# Fitting an antibody to the charged face of an HMA domain

A surface crowded with arginine, lysine and glutamate is awkward to bind. Its charges are comfortable in water, so a binder that covers them must offer polar partners in return while finding enough nonpolar surface to lean on. Our target, an HMA domain-containing protein, poses this problem across its helices and nearby loops.

Target sequence: MKKIKLLIDGMHCASCASNIERSVRKVPGVKEVSVSLMLKKGTVEAEDSVTPEELKKAVLRAGYKASVE

Starting antibody Fv: VH: QVQLLESGGKLVKPGGSLRLSCAASGFTFDDDHMIWIRQAPGKGLEWISYISPVKGRAIYADSLMGRFTISRDNAKNSLYLQMNSLRTEDTAVYYCARDGRIRTPGGNIVYTFDHWGQGTLVTVSS VL: DIVMTQSPLSLPVTPGEPASISCRSSQSLLVKDGNSELEWYLQKPGQSPQLLIYLASNRFSGVPDRFSGSGSGTDFTLKISRVEAEDAGVYYCMQDLKHPFTFGGGTKVEIK

Computed backbone of the complex, before any changes:
């Protein structure tokens, strides 16, 4: 298990955070995800096999851009 | 128009192998997670596997571990299911589906199995 | 795994009368924005499943307004206000909150 921190660009409302969490939670191997609108950050608890590229793609599918902290 | 078309289902003897295909069109295939679901005759729906747009990232139903492999070829807009060591209880209609993006009137984004193929029948029998 | 339990297993209905189908999850499907990650599907005889309701209560495009979903957390209901002959088939609930995604056992609606 590992924790991955994301910096998320473009969030401006509570539904933005939920949309991102929903997309990231669908990634195989993701156990927990929490996105903070106020901090513009996401914390992902996942299996070691989950890659930053997969997480960034999941954030993009929700309509936002992420980088790994 | 979103279309998903499964193929490759046929009669196979126990212990045999079979590869199913699902041809996708009408959407950006390489952006979406894809799913196989099966339904034994007269039975309910059983999720089998889920594959990310990122190659090699997949999850399987525990009951099928080690016998089935999901894969995708984004250049060909195609999803595959390799089934090995087939058993009579694998007899089912196999559906492919996409985990598609839906925007609600309230601005929420939902991903769910919004489009399913027609199914392909696999019969495992002596 | 999240277990999805549907009732009844079979529901004979006279055309024009209401129908109600229950779905219960072994864990809460509620997320922080107040939605629940629960979908309803209809499989008509000889057809593949089709999406009816997403996020417990939203009708998918093209679904008639006689279909409505309600509930939150662990208890969900699909209602058909006036059943028509074309509504016959098997109804499934599904959760997509956590892998593995799971379906209920199905409710067969038959027209009497």

HC and LC mark the antibody's heavy and light chains, residues without a prefix belong to the target, and numbering runs sequentially along each chain. Each candidate is made from, and compared with, the best design so far, called the template. All structures are models, and every effect on binding comes from a computed assessment of the interface rather than an experiment.

## Around K26, the P28 loop and R61

The first candidate is LC F101Y, which adds a hydroxyl to a ring resting against K26. Predicted binding is sharply reduced. The model cannot place this antibody with confidence, so there are no new contacts to read. The spot may lack room or a partner for the hydroxyl.

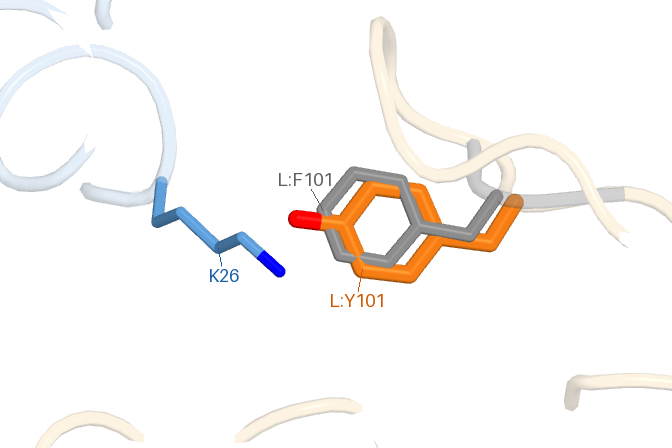
LC F101Y beside K26, laid onto the template's pose, with the old side chain gray, the new one orange and the target blue. These views use one predicted model apiece and draw its polar contacts as dashes; the description keeps to bonds found in a majority of the models.

HC R57Y replaces an arginine that hydrogen-bonds to S49 and the P28 backbone, lies against S49, V50 and E54, and forms a salt bridge with E54. The candidate scores far below the template. No reliable pose emerges, plausibly because tyrosine has neither the charge nor the multiple donors that this network uses.

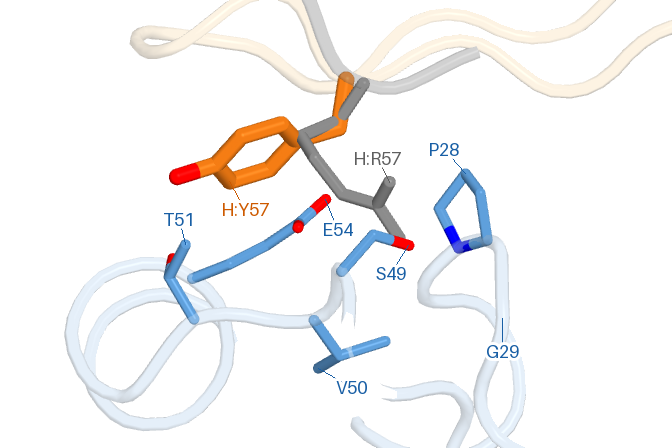
HC R57Y laid onto the template's pose, near P28, S49, V50 and E54.

HC D31Y changes a residue whose backbone hydrogen-bonds to R61. Predicted binding is reduced, and the pose is again uncertain. Tyrosine could in principle keep a backbone bond, so that contact alone does not explain the loss.

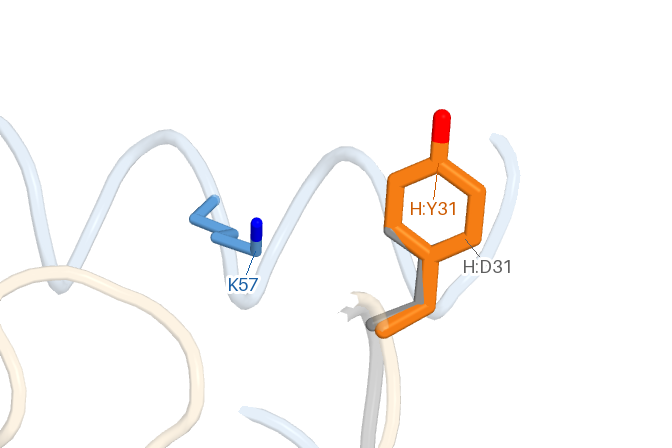
HC D31Y laid onto the template's pose, near K57.

Next comes HC S52D + HC V54H + LC L55Y. The serine touches P28, the valine touches E54, and the leucine grazes R22. The modelled interface deteriorates badly, leaving no trustworthy pose. An aspartate near E54 could be repelled, but any of the three edits may be responsible.

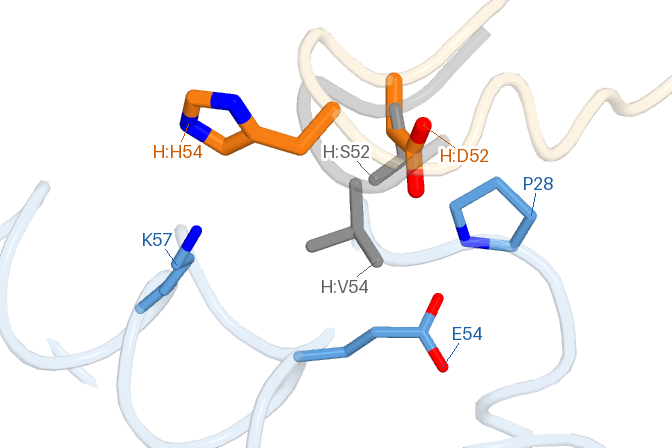
HC S52D + HC V54H with P28, E54 and K57.

## HC CDR3 between the helices

HC D99T removes an aspartate that lies against K26 and pairs with its charge. Predicted binding is improved, and this becomes the template. The threonine's backbone hydrogen-bonds to R61. Elsewhere, HC Y50 gains a bond to the K26 backbone, HC V54 reaches K57, and HC Y111 reaches R22. K26 has another acidic partner in LC D96, so giving up this salt bridge may cost little while letting the loops settle closer.

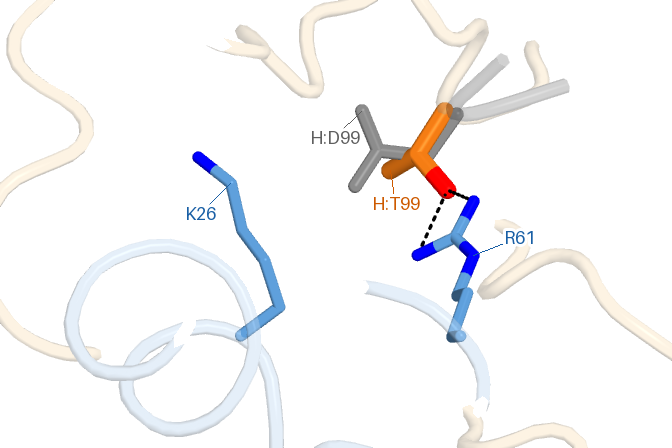
HC D99T with K26 and R61.

HC Y111W enlarges a ring that sits among R22, S23, K26 and R61, at a position whose backbone bonds to K26. It scores above the template and is carried forward. Tryptophan keeps those contacts and adds A62. HC H33 gains a hydrogen bond to R61, although others vanish, including that from HC T99. The broader ring probably covers the alanine and the hydrocarbon stems of the basic residues more fully.

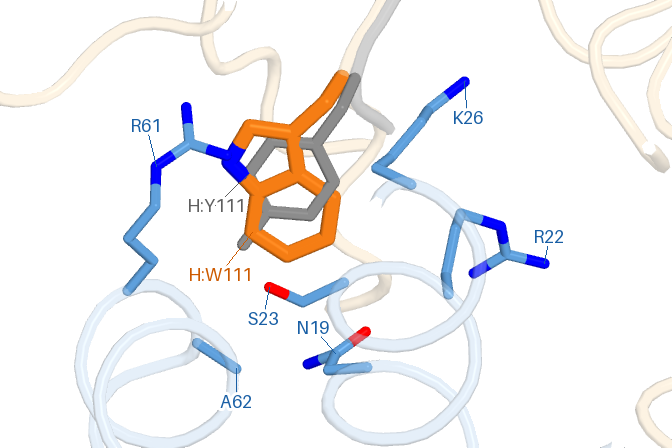
HC Y111W among N19, R22, S23, K26, R61 and A62.

## Along the helix from S18 to K26

In HC T99D + LC D33F + LC L97W, the outgoing threonine only brushes R61, the aspartate hydrogen-bonds to S18 and pairs with R22, and the leucine rests on R25. The modelled interface deteriorates. HC D99 regains its K26 salt bridge and LC W97 stays on R25, but LC F33 trades its polar contacts for a touch on A14. The bond from HC Y50 to K26 and the bridge from LC E37 to R25 also disappear. These losses may outweigh the gains, though the edits cannot be separated here.

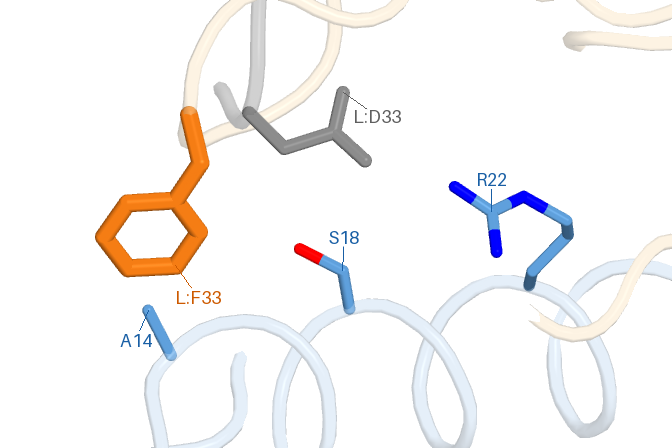
LC D33F, one edit of this combination, with A14, S18 and R22.

LC D33F on its own replaces the same partner of S18 and R22. Predicted binding is greatly reduced. The ring lies against A14 and S18, which in this setting apparently does not repay the lost hydrogen bond and salt bridge.

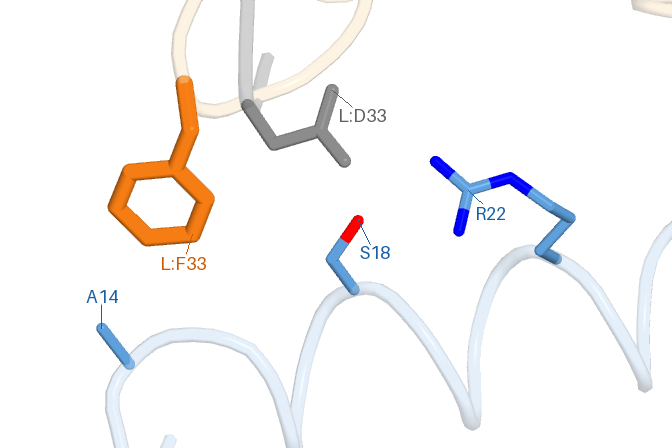
LC D33F with A14, S18 and R22.

HC H33Y + HC N108K + HC I109V alters a histidine that touches K26 and bonds to R61, an asparagine that skims S15, S18, N19 and R22, and an isoleucine that holds N19 by packing and a backbone bond. The candidate scores far below the template. Valine preserves the N19 contacts, lysine remains peripheral, and tyrosine spreads over K26, V27, P28 and R61. HC R101 now sits close to the like-charged R61. That repulsion and the added lysine near R22 are possible causes, neither isolated.

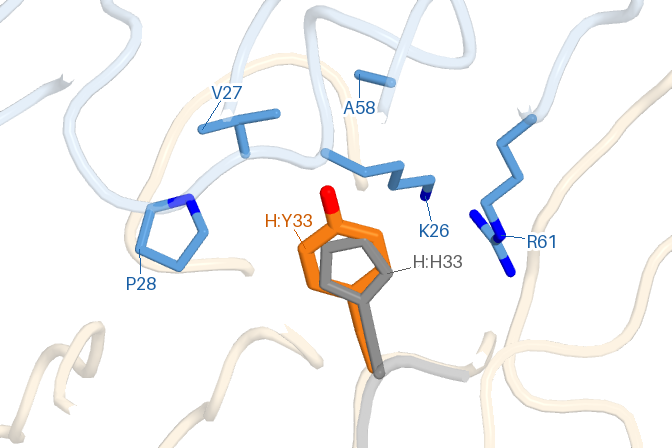
HC H33Y with K26, V27, P28, A58 and R61.

LC V31E puts an acid where valine only just reaches R22 and R25. Predicted binding is essentially unchanged, so the template stays. Glutamate forms salt bridges with both arginines, but LC E37 loses its bridge to R25 and LC K32 its bond to the V35 backbone. The new pairs seem to redistribute interactions without adding much overall.

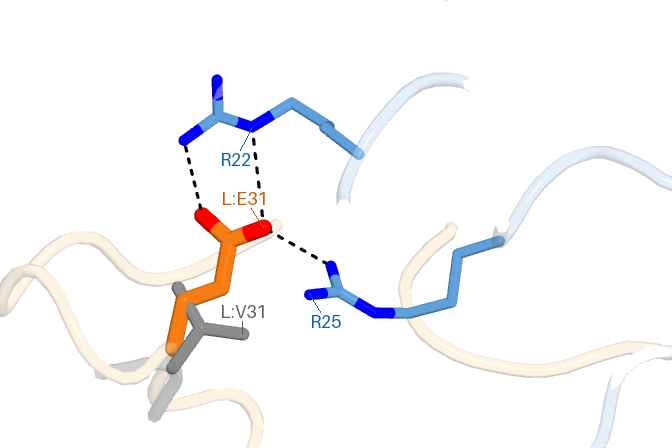
LC V31E with R22 and R25.

## The HC loops and their neighbours

HC P53A + HC N108P removes a proline with no lasting target contact and installs one in place of the asparagine skimming the N19 helix. The modelled interface improves, and both edits join the template. Alanine makes no steady contact either, and the new proline merely grazes N19 and R22. Elsewhere, HC H33 gives up its R61 bond and settles on V27 and P28, while HC S52 bonds to E54. HC G107 loses a backbone bond to N19, and HC W111 stops packing against K26. Because proline restricts the backbone, altered loop shape is a reasonable inference, though either edit could be behind it.

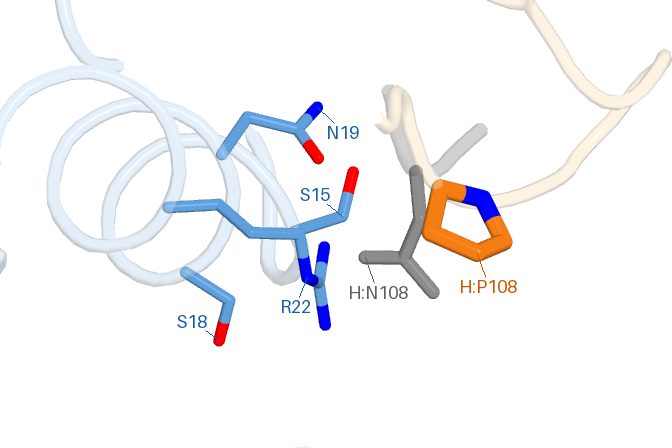
HC N108P with S15, S18, N19 and R22.

HC H33Y + LC E37D changes the histidine lying on K26, V27 and P28, and shortens a glutamate that rests on R22 and pairs with R22 and R25. Predicted binding is reduced. Aspartate keeps both bridges but loses the packing. Tyrosine hydrogen-bonds to R61, while HC D31, HC D32 and HC T99 all lose their links to that arginine. The larger ring may be displacing better partners.

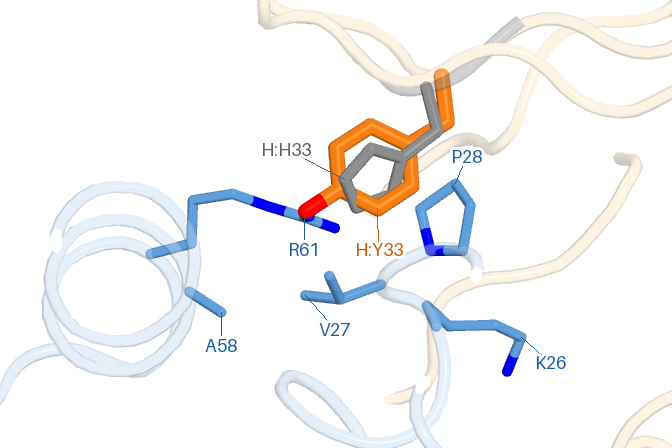
HC H33Y beside K26, V27, P28, A58 and R61.

## LC CDR1 and the surrounding charges

LC D33F is now made on the current template, where the aspartate touches S18 and pairs with R22. The modelled interface deteriorates severely. The ring again lies on A14 and S18, and LC E37 also loses its R22 bridge. The arginine thus gives up two acidic partners, seemingly for little return.

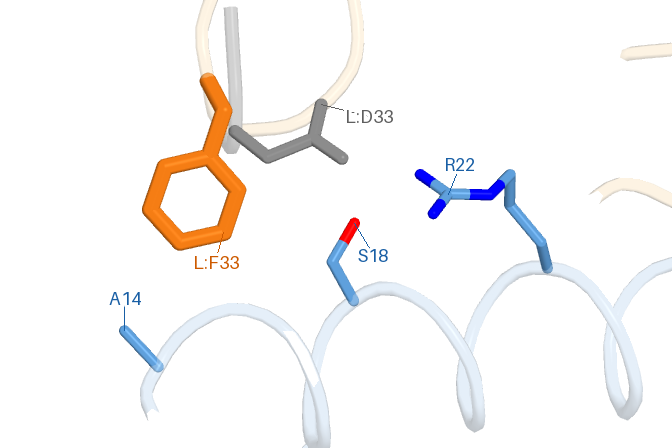
LC D33F near A14, S18 and R22.

LC V31E + LC L97W replaces the valine at the fringe of R22 and R25 and the leucine on R25. It scores about level with the template and is not kept. Glutamate bridges both arginines, tryptophan lies on R25 and bonds to it through its own backbone, and LC E37 gains a bridge to K26. The contacts do not explain why no benefit follows, though exposed salt bridges often barely repay the water they displace.

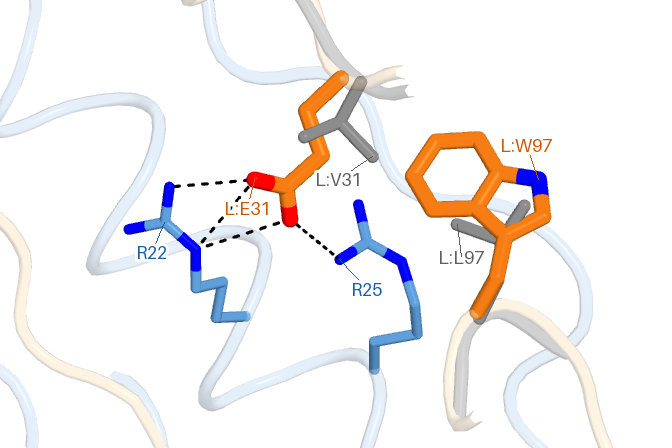
LC V31E + LC L97W with R22 and R25.

HC R101E + LC V31E + LC D33F reverses the charge of an arginine that grazes R61, and replaces both the valine near R22 and R25 and the aspartate engaging S18 and R22. Predicted binding is improved, and all three edits are kept. The phenylalanine now lies on A17, S18 and E21, no longer touching A14. LC N35 gains a hydrogen bond to S18, and HC T99 gains one to R61. HC E101 still only grazes R61, and LC E31 sits near the like-charged E21 without its earlier salt bridges. The added acids may suit this largely basic face and let the ring find a better seat, but the gain can be credited only to the combination.

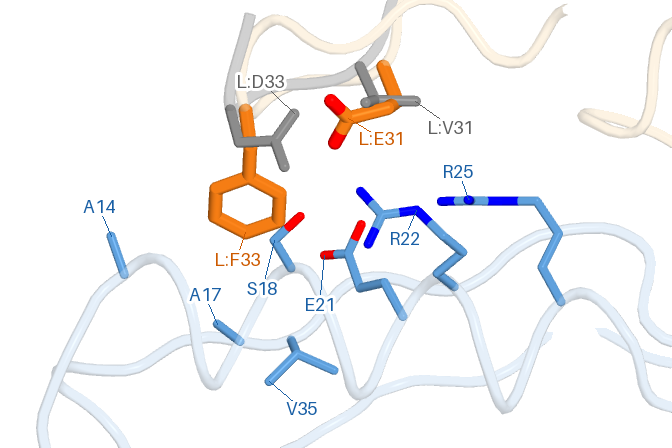
LC V31E + LC D33F with A14, A17, S18, E21, R22 and R25.

## The whole interface

That last candidate is the best overall and scores far above the starting antibody. It carries HC P53A + HC D99T + HC R101E + HC N108P + HC Y111W + LC V31E + LC D33F.

Final sequences: VH: QVQLLESGGKLVKPGGSLRLSCAASGFTFDDDHMIWIRQAPGKGLEWISYISAVKGRAIYADSLMGRFTISRDNAKNSLYLQMNSLRTEDTAVYYCARTGEIRTPGGPIVWTFDHWGQGTLVTVSS VL: DIVMTQSPLSLPVTPGEPASISCRSSQSLLEKFGNSELEWYLQKPGQSPQLLIYLASNRFSGVPDRFSGSGSGTDFTLKISRVEAEDAGVYYCMQDLKHPFTFGGGTKVEIK

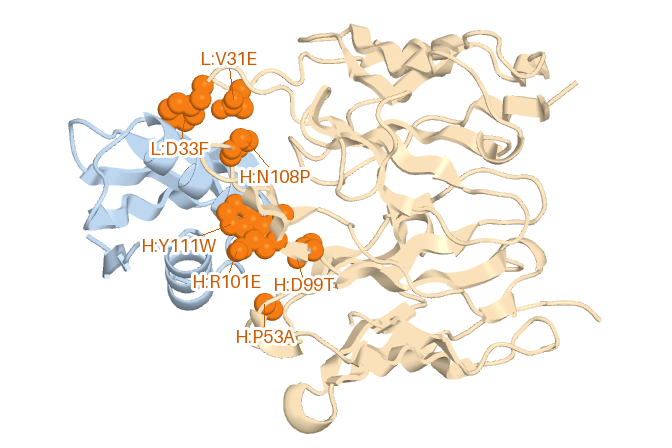
The final complex, with the target pale blue, the antibody pale orange and side chains that differ from the start shown as orange spheres.

The predictions favor a broad aromatic at HC 111, with tryptophan spanning R22, S23, R61 and A62, and a small neutral threonine over aspartate at HC 99. They favor keeping HC R57 for the P28 loop, S49 and E54, and the plain ring of LC F101 against K26. Around these, acids meet the target's basic residues: HC D31 pairs with K57, HC D32 with R61, LC E37 with R22 and R25, and LC D96 with K26. Alanine at HC 53 and proline at HC 108 are favored as a pair.

The same predictions argue against tyrosine at LC 101, HC 57 or HC 31 and, less certainly because it never appears alone, at HC 33. Extra salt bridges to R22 and R25 bring no clear computed gain. At LC 33 they favor aspartate, with phenylalanine coming out ahead only alongside HC R101E + LC V31E, so a polar contact on this face is best traded for a ring only with the surrounding charges in view.